The starting design is a 113-residue nanobody, modelled against a mostly helical face of the small ribosomal subunit protein bS20 from Chlamydiota. Every structure and binding verdict here comes from computation, with nothing measured at the bench.

Target sequence: MAEKEAKKKEKRSTAFKRDLQNRKKRADNRVFKSRVRTAIRRFEEVVAKNEQESVAETLSVVYALMDKGVKKGLYKLNMASRTKSRLAAKAARAK

Starting nanobody: DVQLQASGGGSVQAGGSLRLSCVASQNISDDDLVGWYRQVPGSQRERVALIWVGVEELAGSVEGRFTISRDNAKNSIYLQMNNLKPEDSAVYYCRANVKSTYWGQGTQVTVSS

Backbone model:
Amino acid sequence: MAEKEAKKKEKRSTAFKRDLQNRKKRADNRVFKSRVRTAIRRFEEVVAKNEQESVAETLSVVYALMDKGVKKGLYKLNMASRTKSRLAAKAARAK
Amino acid sequence: DVQLQASGGGSVQAGGSLRLSCVASQNISDDDLVGWYRQVPGSQRERVALIWVGVEELAGSVEGRFTISRDNAKNSIYLQMNNLKPEDSAVYYCRANVKSTYWGQGTQVTVSS
């Protein structure tokens, strides 16, 4: 009884551990992408309100998120660069 | 309007530590930008740290020495300051951007040689 239960606790397969890691990675990526959308939305809101101090700060965070997304392999470099350029142009027009 | 109450300042010797706290009068969430800023008389207020949407950014001069954190259940923002230097002496302000930008009243930090 006790030995069988201890061995049962130790019998997780490599495939099972890999599946758990994949599910966690997918969930983490969904949270990350949601944070990116929130940051971009908030940046656009502060631009519309002409809150210039907040514009610079939110844009800085969006840049950091885009760079992190490239590092994580979630975004291609060219896509991240185009997004940064588009948002920077919005910040410049708001001035 | 969100009211922010900053505390935890004081005088310490160089190399010492302080922990600043900031309590908000309303709920704050991870979607709200929060941060710590400092100002020396005659200079512009400078950003020390911010936390927003899972991103923490620290000024280069404090990286490795300061840590920003938040406890949303307590509507609180913290700045742990370690290995303090005389150049860290300033009034420290907390900030929250909850639809609008709000500032705390400031707490004085003084670091002696």

Residues are numbered sequentially along each chain, not by an antibody scheme. The binder's CDR2 covers a broad patch: Trp52 rests on target Ala39, Arg42, Thr58 and Val61, Val53 on Arg35 and Thr38, and Val55 on Val61 and Leu65. In CDR1, Asp31 lies against target Thr38.

The remaining links are polar. Framework Tyr37 hydrogen-bonds to target Glu57, while CDR3's Arg95 forms a salt bridge with that glutamate and a hydrogen bond with target Ser54. The binder has its own Glu57, in CDR2, which hydrogen-bonds to target Ser60. Each variant is built on the current lead, initially this design, and compared with it.

Does binding get better or worse with V55G and K99T?

Result: Much worse, most likely. The variant has no reliable docked position. Glycine removes the CDR2 side chain that covered target Val61 and Leu65, whereas CDR3's Lys99 only grazed target Arg42 and Lys49. Lost hydrophobic packing is a plausible cause, though the substitutions are not tested separately.

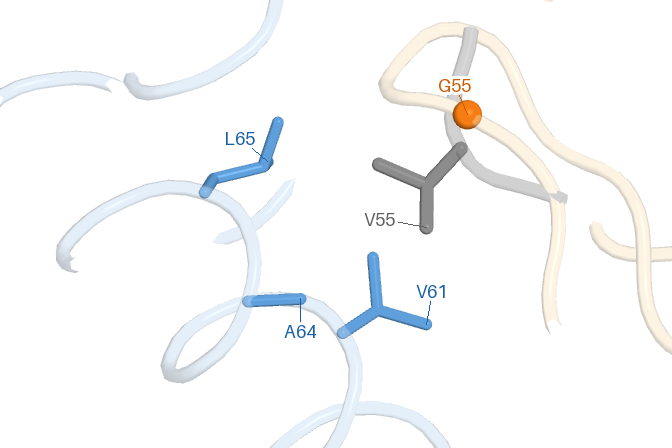
V55G near target Val61, Ala64 and Leu65, with the old side chain in gray, the new in orange and target residues in blue. Only one of the repeated predictions is pictured each time, with dashes for its possible hydrogen bonds; a bond that most other predictions lack is treated as absent in the text.

Would you expect T101H to improve, impair or maintain binding?

Result: It likely maintains it. Thr101 in CDR3 has no consistent contact, and histidine merely brushes target Glu51 and Ser54. Binder Leu33 and Arg95 gain packing against target Glu57, to no clear benefit. The starting design remains the lead.

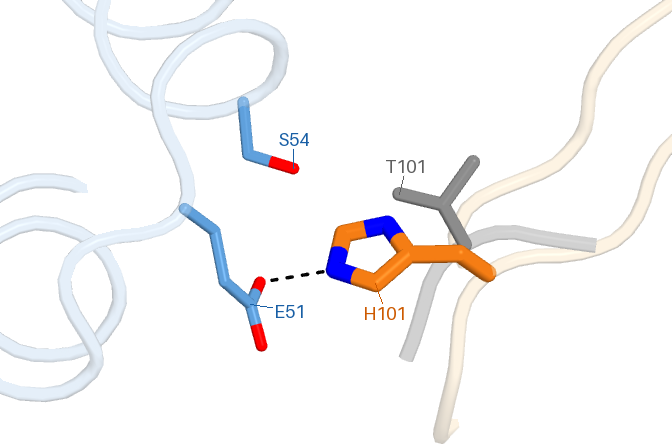
T101H beside target Glu51 and Ser54.

Do L50K and V53F make the nanobody a weaker binder?

Result: Yes, far weaker in the prediction. No dependable complex emerges. In CDR2, lysine puts a charge where Leu50 lightly touched the hydrophobic target Val61, and phenylalanine may be too bulky for Val53's place against target Arg35 and Thr38. Either could be responsible.

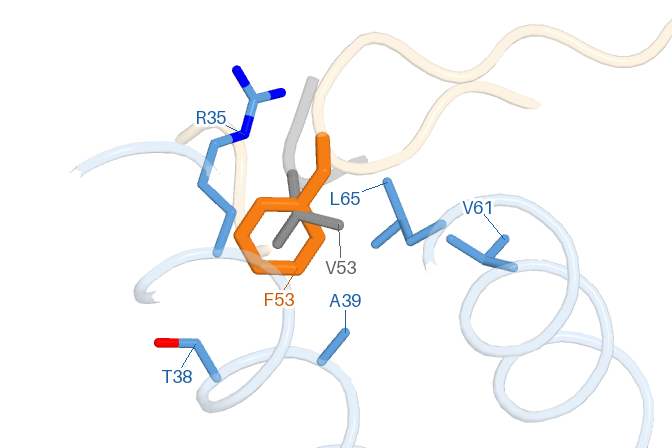
V53F with target Arg35, Thr38, Ala39, Val61 and Leu65.

Is binding better or worse with E57L and K99E?

Result: Better, most likely. Binder position 57 trades its hydrogen bond to target Ser60 for packing on Ser60 and Val61, extending CDR2's hydrophobic cover. Binder Glu99 stays peripheral, skimming target Lys49 and Glu51. The leucine offers the more visible explanation, but the credit belongs to the pair, and both enter the lead.

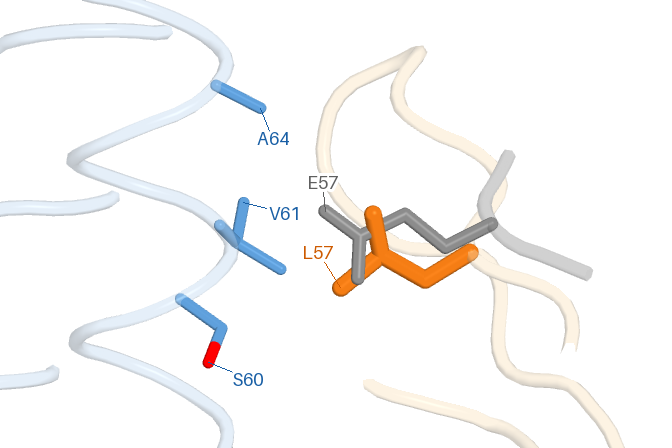
E57L against target Ser60, Val61 and Ala64.

Will D31S with R95I improve, impair or maintain binding?

Result: The pair likely impairs it severely. The model cannot settle on a binding position. Isoleucine cannot reproduce Arg95's bonds to target Ser54 and Glu57, and serine shortens the CDR1 side chain that lay on target Thr38. How the damage divides between them is unknown.

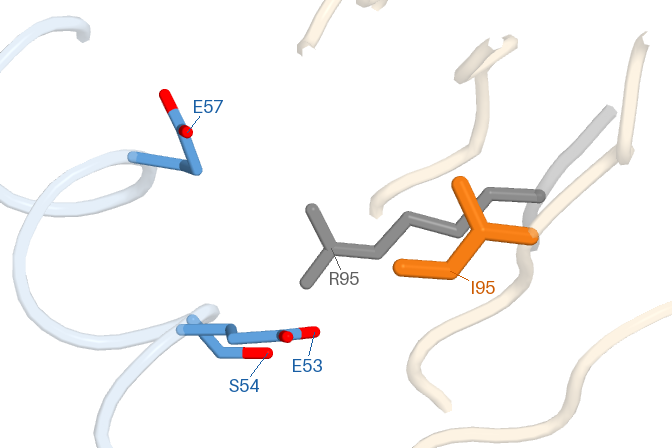
R95I near target Glu53, Ser54 and Glu57.

Do L58Y and T101I weaken binding?

Result: No, they are predicted to strengthen it. Binder position 58 in CDR2 has no stable contact as either residue, and position 101 goes from grazing target Glu53 and Ser54 to grazing only Ser54. Binder Arg95 swaps its hydrogen bond to Ser54 for a salt bridge with Glu53. These contacts do not clearly explain the gain, but both substitutions carry forward.

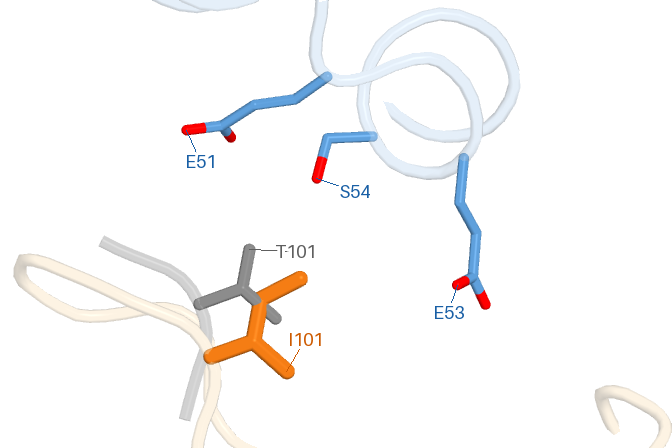
T101I beside target Glu51, Glu53 and Ser54.

Which way does binding move with L33I and L50K?

Result: Sharply down, most likely. The variant finds no convincing fit. In the current lead, CDR1's Leu33 brushes target Glu57 and Thr58, and Leu50 packs on that same glutamate. Lysine might seem a natural partner for it, yet L50K has now appeared in two large predicted losses, each with a different companion.

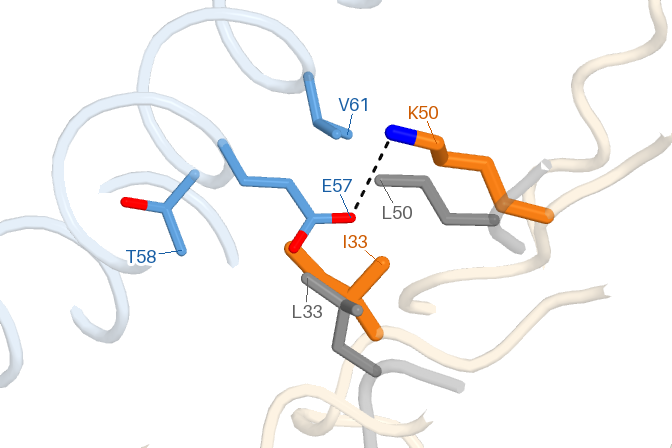
L33I and L50K with target Glu57, Thr58 and Val61.

Should L33K plus G54Q improve, impair or maintain binding?

Result: They likely impair it badly. Again the docking is unresolved. Lysine replaces Leu33's light contact near target Glu57 and Thr58 with a long, charged chain. Glutamine adds bulk at CDR2's Gly54, close to target Arg35 and Lys68, and may restrict the loop's shape.

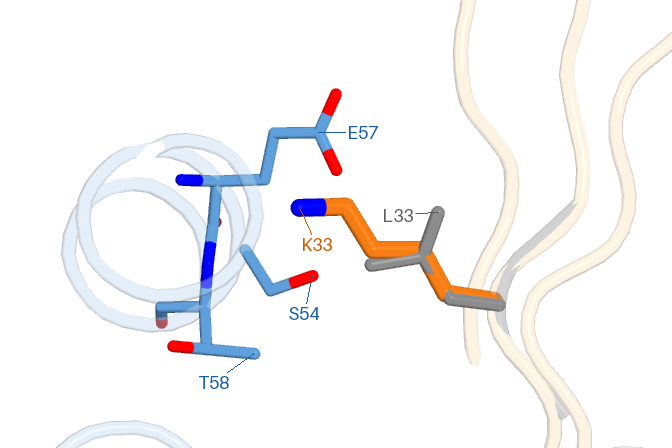
L33K near target Ser54, Glu57 and Thr58.

Does W52L make this a weaker binder?

Result: No, a much stronger one by prediction. Leucine keeps the packing on target Arg42 and Val61 while giving up Ala39 and Thr58. Elsewhere, binder Asp31 gains a salt bridge with target Arg41, Leu33 packs on target Glu57, and Asn97 gains a backbone hydrogen bond with target Arg42. The smaller side chain may let the other loops settle closer. W52L joins the lead.

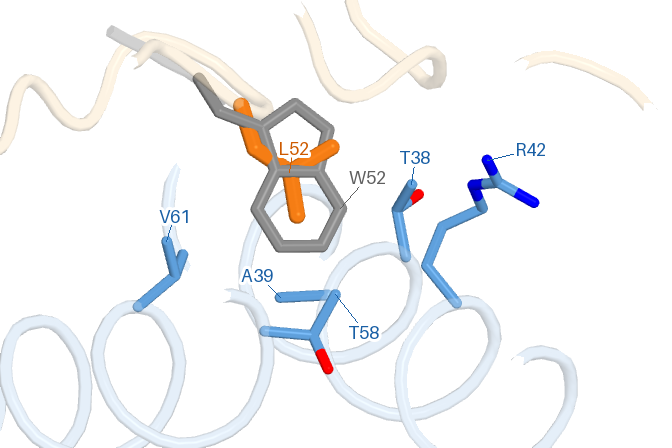
W52L among target Thr38, Ala39, Arg42, Thr58 and Val61.

Does binding get better or worse with V53A?

Result: Worse, most likely. Alanine still packs on target Arg35 and Thr38, but the backbone hydrogen bond that Val53 makes with Arg35 in the current lead disappears. Valine's branched side chain may help hold this stretch of CDR2 in place, so it stays.

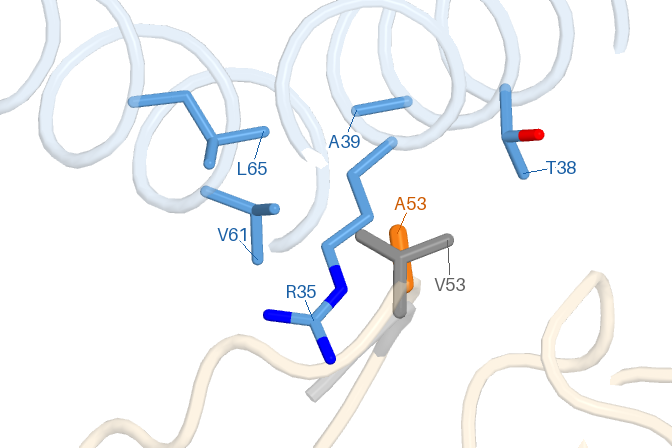
V53A with target Arg35, Thr38, Ala39, Val61 and Leu65.

What is your estimate for N97Y with V98I: improved, impaired or maintained binding?

Result: Likely maintained. Both CDR3 positions keep their backbone hydrogen bonds with target Arg42. Tyrosine exchanges Asn97's hydrogen bonds to target Glu51 and Ser54 for packing on those residues and Val46, apparently an even trade. The lead is unchanged.

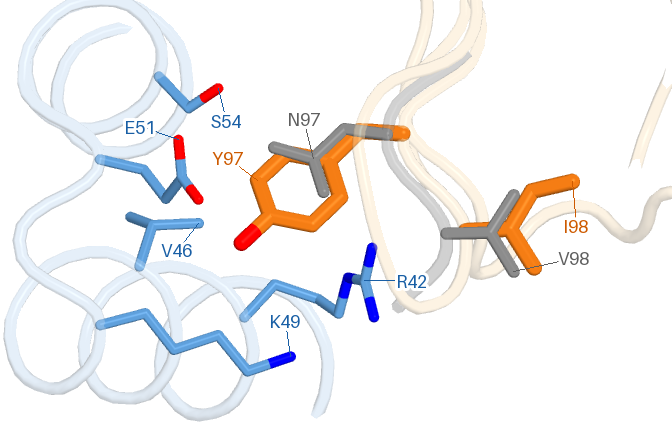
N97Y and V98I near target Arg42, Val46, Lys49, Glu51 and Ser54.

Do L50S and R95N weaken binding?

Result: No, predicted binding is about the same. Binder Asn95 loses arginine's salt bridges with target Glu53 and Glu57. However, Ser50 hydrogen-bonds to target Glu57 where leucine packed, binder Leu57 gains packing on that glutamate, and Leu33 reaches target Ser54. These gains may compensate, and Arg95 appears dispensable in this setting. Neither substitution is kept.

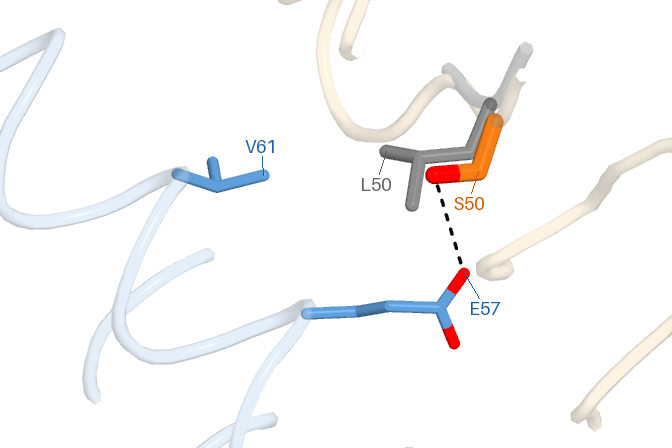
L50S beside target Glu57 and Val61.

Is binding better or worse with L33N and L50A?

Result: Far worse, most likely. No trustworthy binding arrangement remains. Both binder leucines packed on target Glu57, and both give way to smaller residues. Since serine was tolerated at position 50, suspicion leans toward losing Leu33, although alanine also lacks serine's hydrogen-bonding hydroxyl.

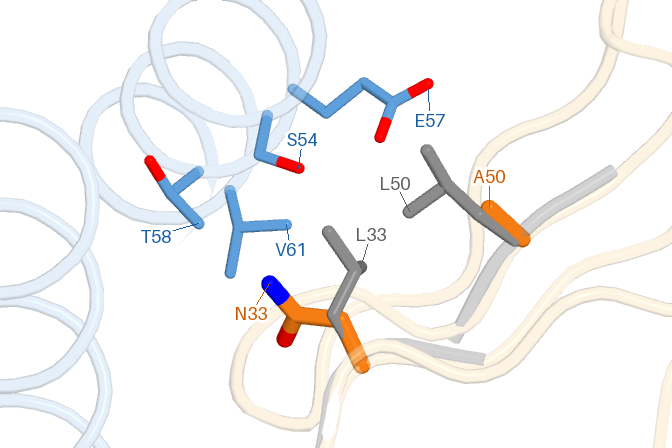
L33N and L50A with target Ser54, Glu57, Thr58 and Val61.

Would D31E and N97S improve, impair or maintain binding?

Result: They likely maintain it. Binder Glu31 reproduces aspartate's contacts with target Thr38, Arg41 and Arg42. Ser97 keeps the bonds to target Arg42 and Glu51 and adds another to Arg42. It lets go of target Ser54, which binder Leu33 and Arg95 pick up. The polar network is largely rearranged, and the current lead stands.

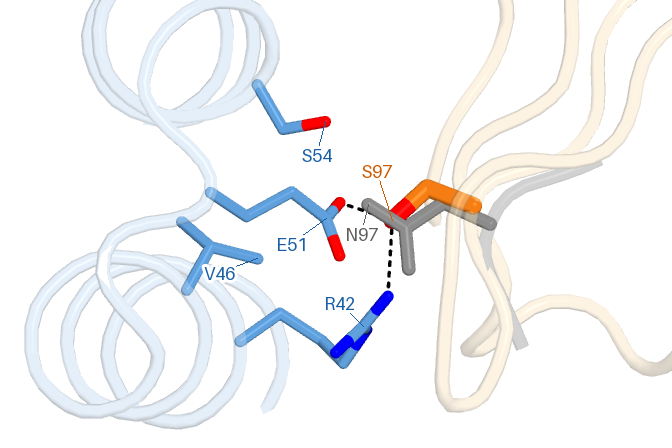
N97S among target Arg42, Val46, Glu51 and Ser54.

Do D31S and D32I make the nanobody a weaker binder?

Result: Yes, the model predicts a far weaker one. Its placement on the target becomes uncertain. Binder Asp31 formed a salt bridge with target Arg41, and Asp32 lay at the edge of Arg42. Removing both negative charges beside these arginines could explain the loss, though neither change is isolated.

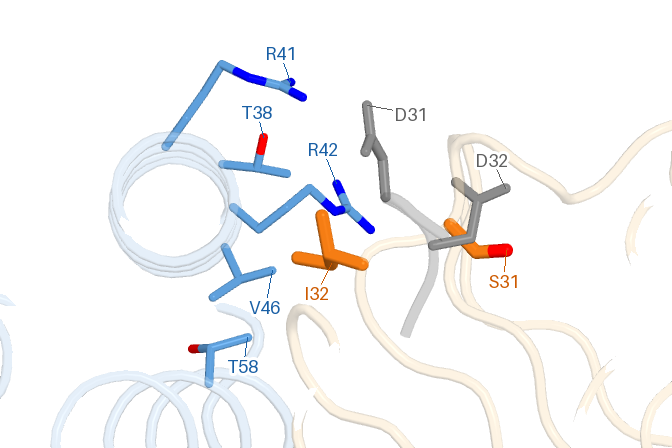
D31S and D32I near target Thr38, Arg41, Arg42, Val46 and Thr58.

Does binding get better or worse with V98L and I101V?

Result: Most likely neither. Binder position 98 loses its backbone bond with target Arg42 and just skims Lys49, while position 101 loosens its packing on target Glu51. Also gone are Asp31's salt bridge, Leu33's packing on target Glu57 and Asn97's backbone bond. The contacts do not explain why this costs so little. The lead stays as it is.

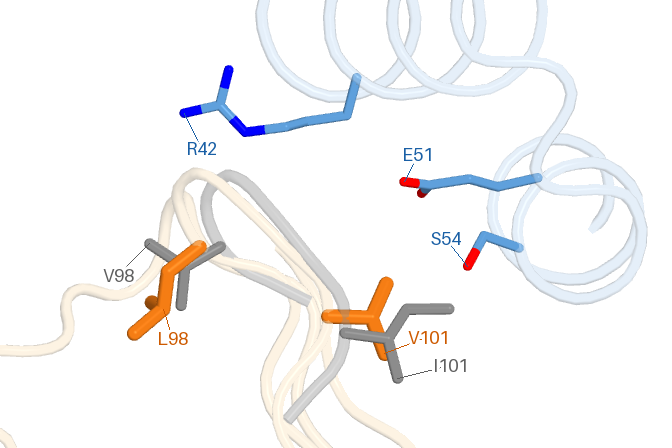
V98L and I101V with target Arg42, Glu51 and Ser54.

Will D31G with L50Y improve, impair or maintain binding?

Result: The pair likely improves it. Binder Gly31 gives up target Thr38 and the Arg41 salt bridge but keeps the backbone bond with Arg42. Tyr50 spans target Glu57 and Val61. Framework Arg47 gains a salt bridge with target Glu57, and Leu33 and Arg95 both engage target Ser54. A fuller fit around the glutamate may outweigh the CDR1 losses. Both substitutions are kept.

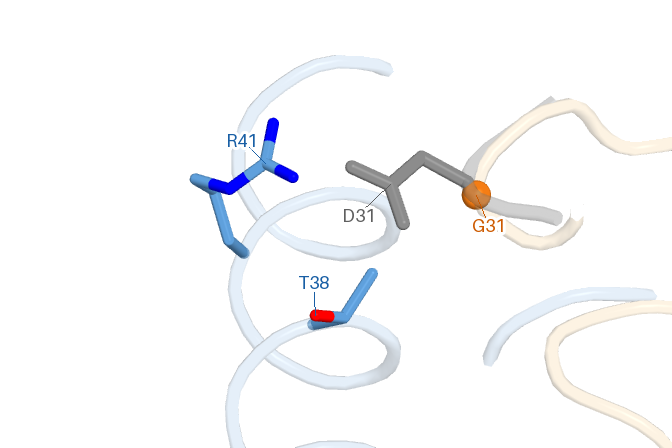
D31G beside target Thr38 and Arg41.

That variant is the best design overall, carrying D31G, L50Y, W52L, E57L, L58Y, K99E and T101I. Its interface is modelled with confidence, and its predicted binding is far better than the start's.

Final nanobody: DVQLQASGGGSVQAGGSLRLSCVASQNISDGDLVGWYRQVPGSQRERVAYILVGVELYAGSVEGRFTISRDNAKNSIYLQMNNLKPEDSAVYYCRANVESIYWGQGTQVTVSS

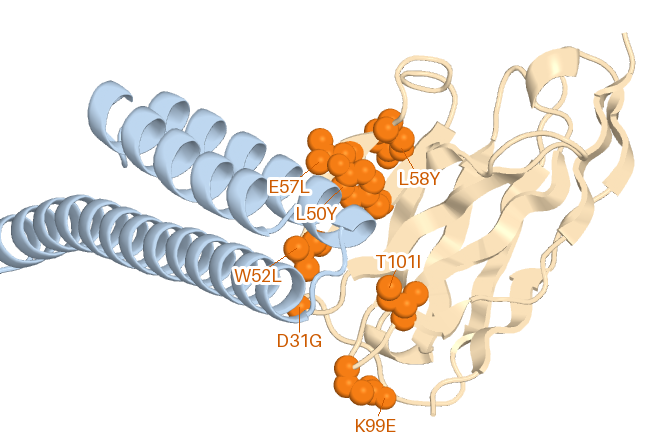
The final complex, with the target in pale blue, the binder in pale orange and side chains that differ from the start as orange spheres.

For this target, the predictions favor hydrophobic cover over Val61 and its neighbours, supplied by binder Tyr50, Leu52, Val55 and Leu57. Size matters: leucine beats tryptophan at 52, and valine beats alanine at 53, where it meets target Arg35 and Thr38.

They also favor surrounding target Glu57 with both packing and polar partners, here binder Leu33, Tyr37, Arg47, Tyr50 and Arg95. Target Arg42 takes backbone hydrogen bonds from binder positions 31, 97 and 98 and a salt bridge from Asp32. Position 31 can do without its charge, at least as glycine alongside Tyr50, and CDR3 positions 97, 98 and 101 tolerate several side chains.

The changes to avoid are replacing Leu33, putting lysine at 50, phenylalanine at 53 or glycine at 55, and using serine at 31 together with isoleucine at 32 or 95. All come from paired substitutions, so they mark predicted risks without assigning individual blame.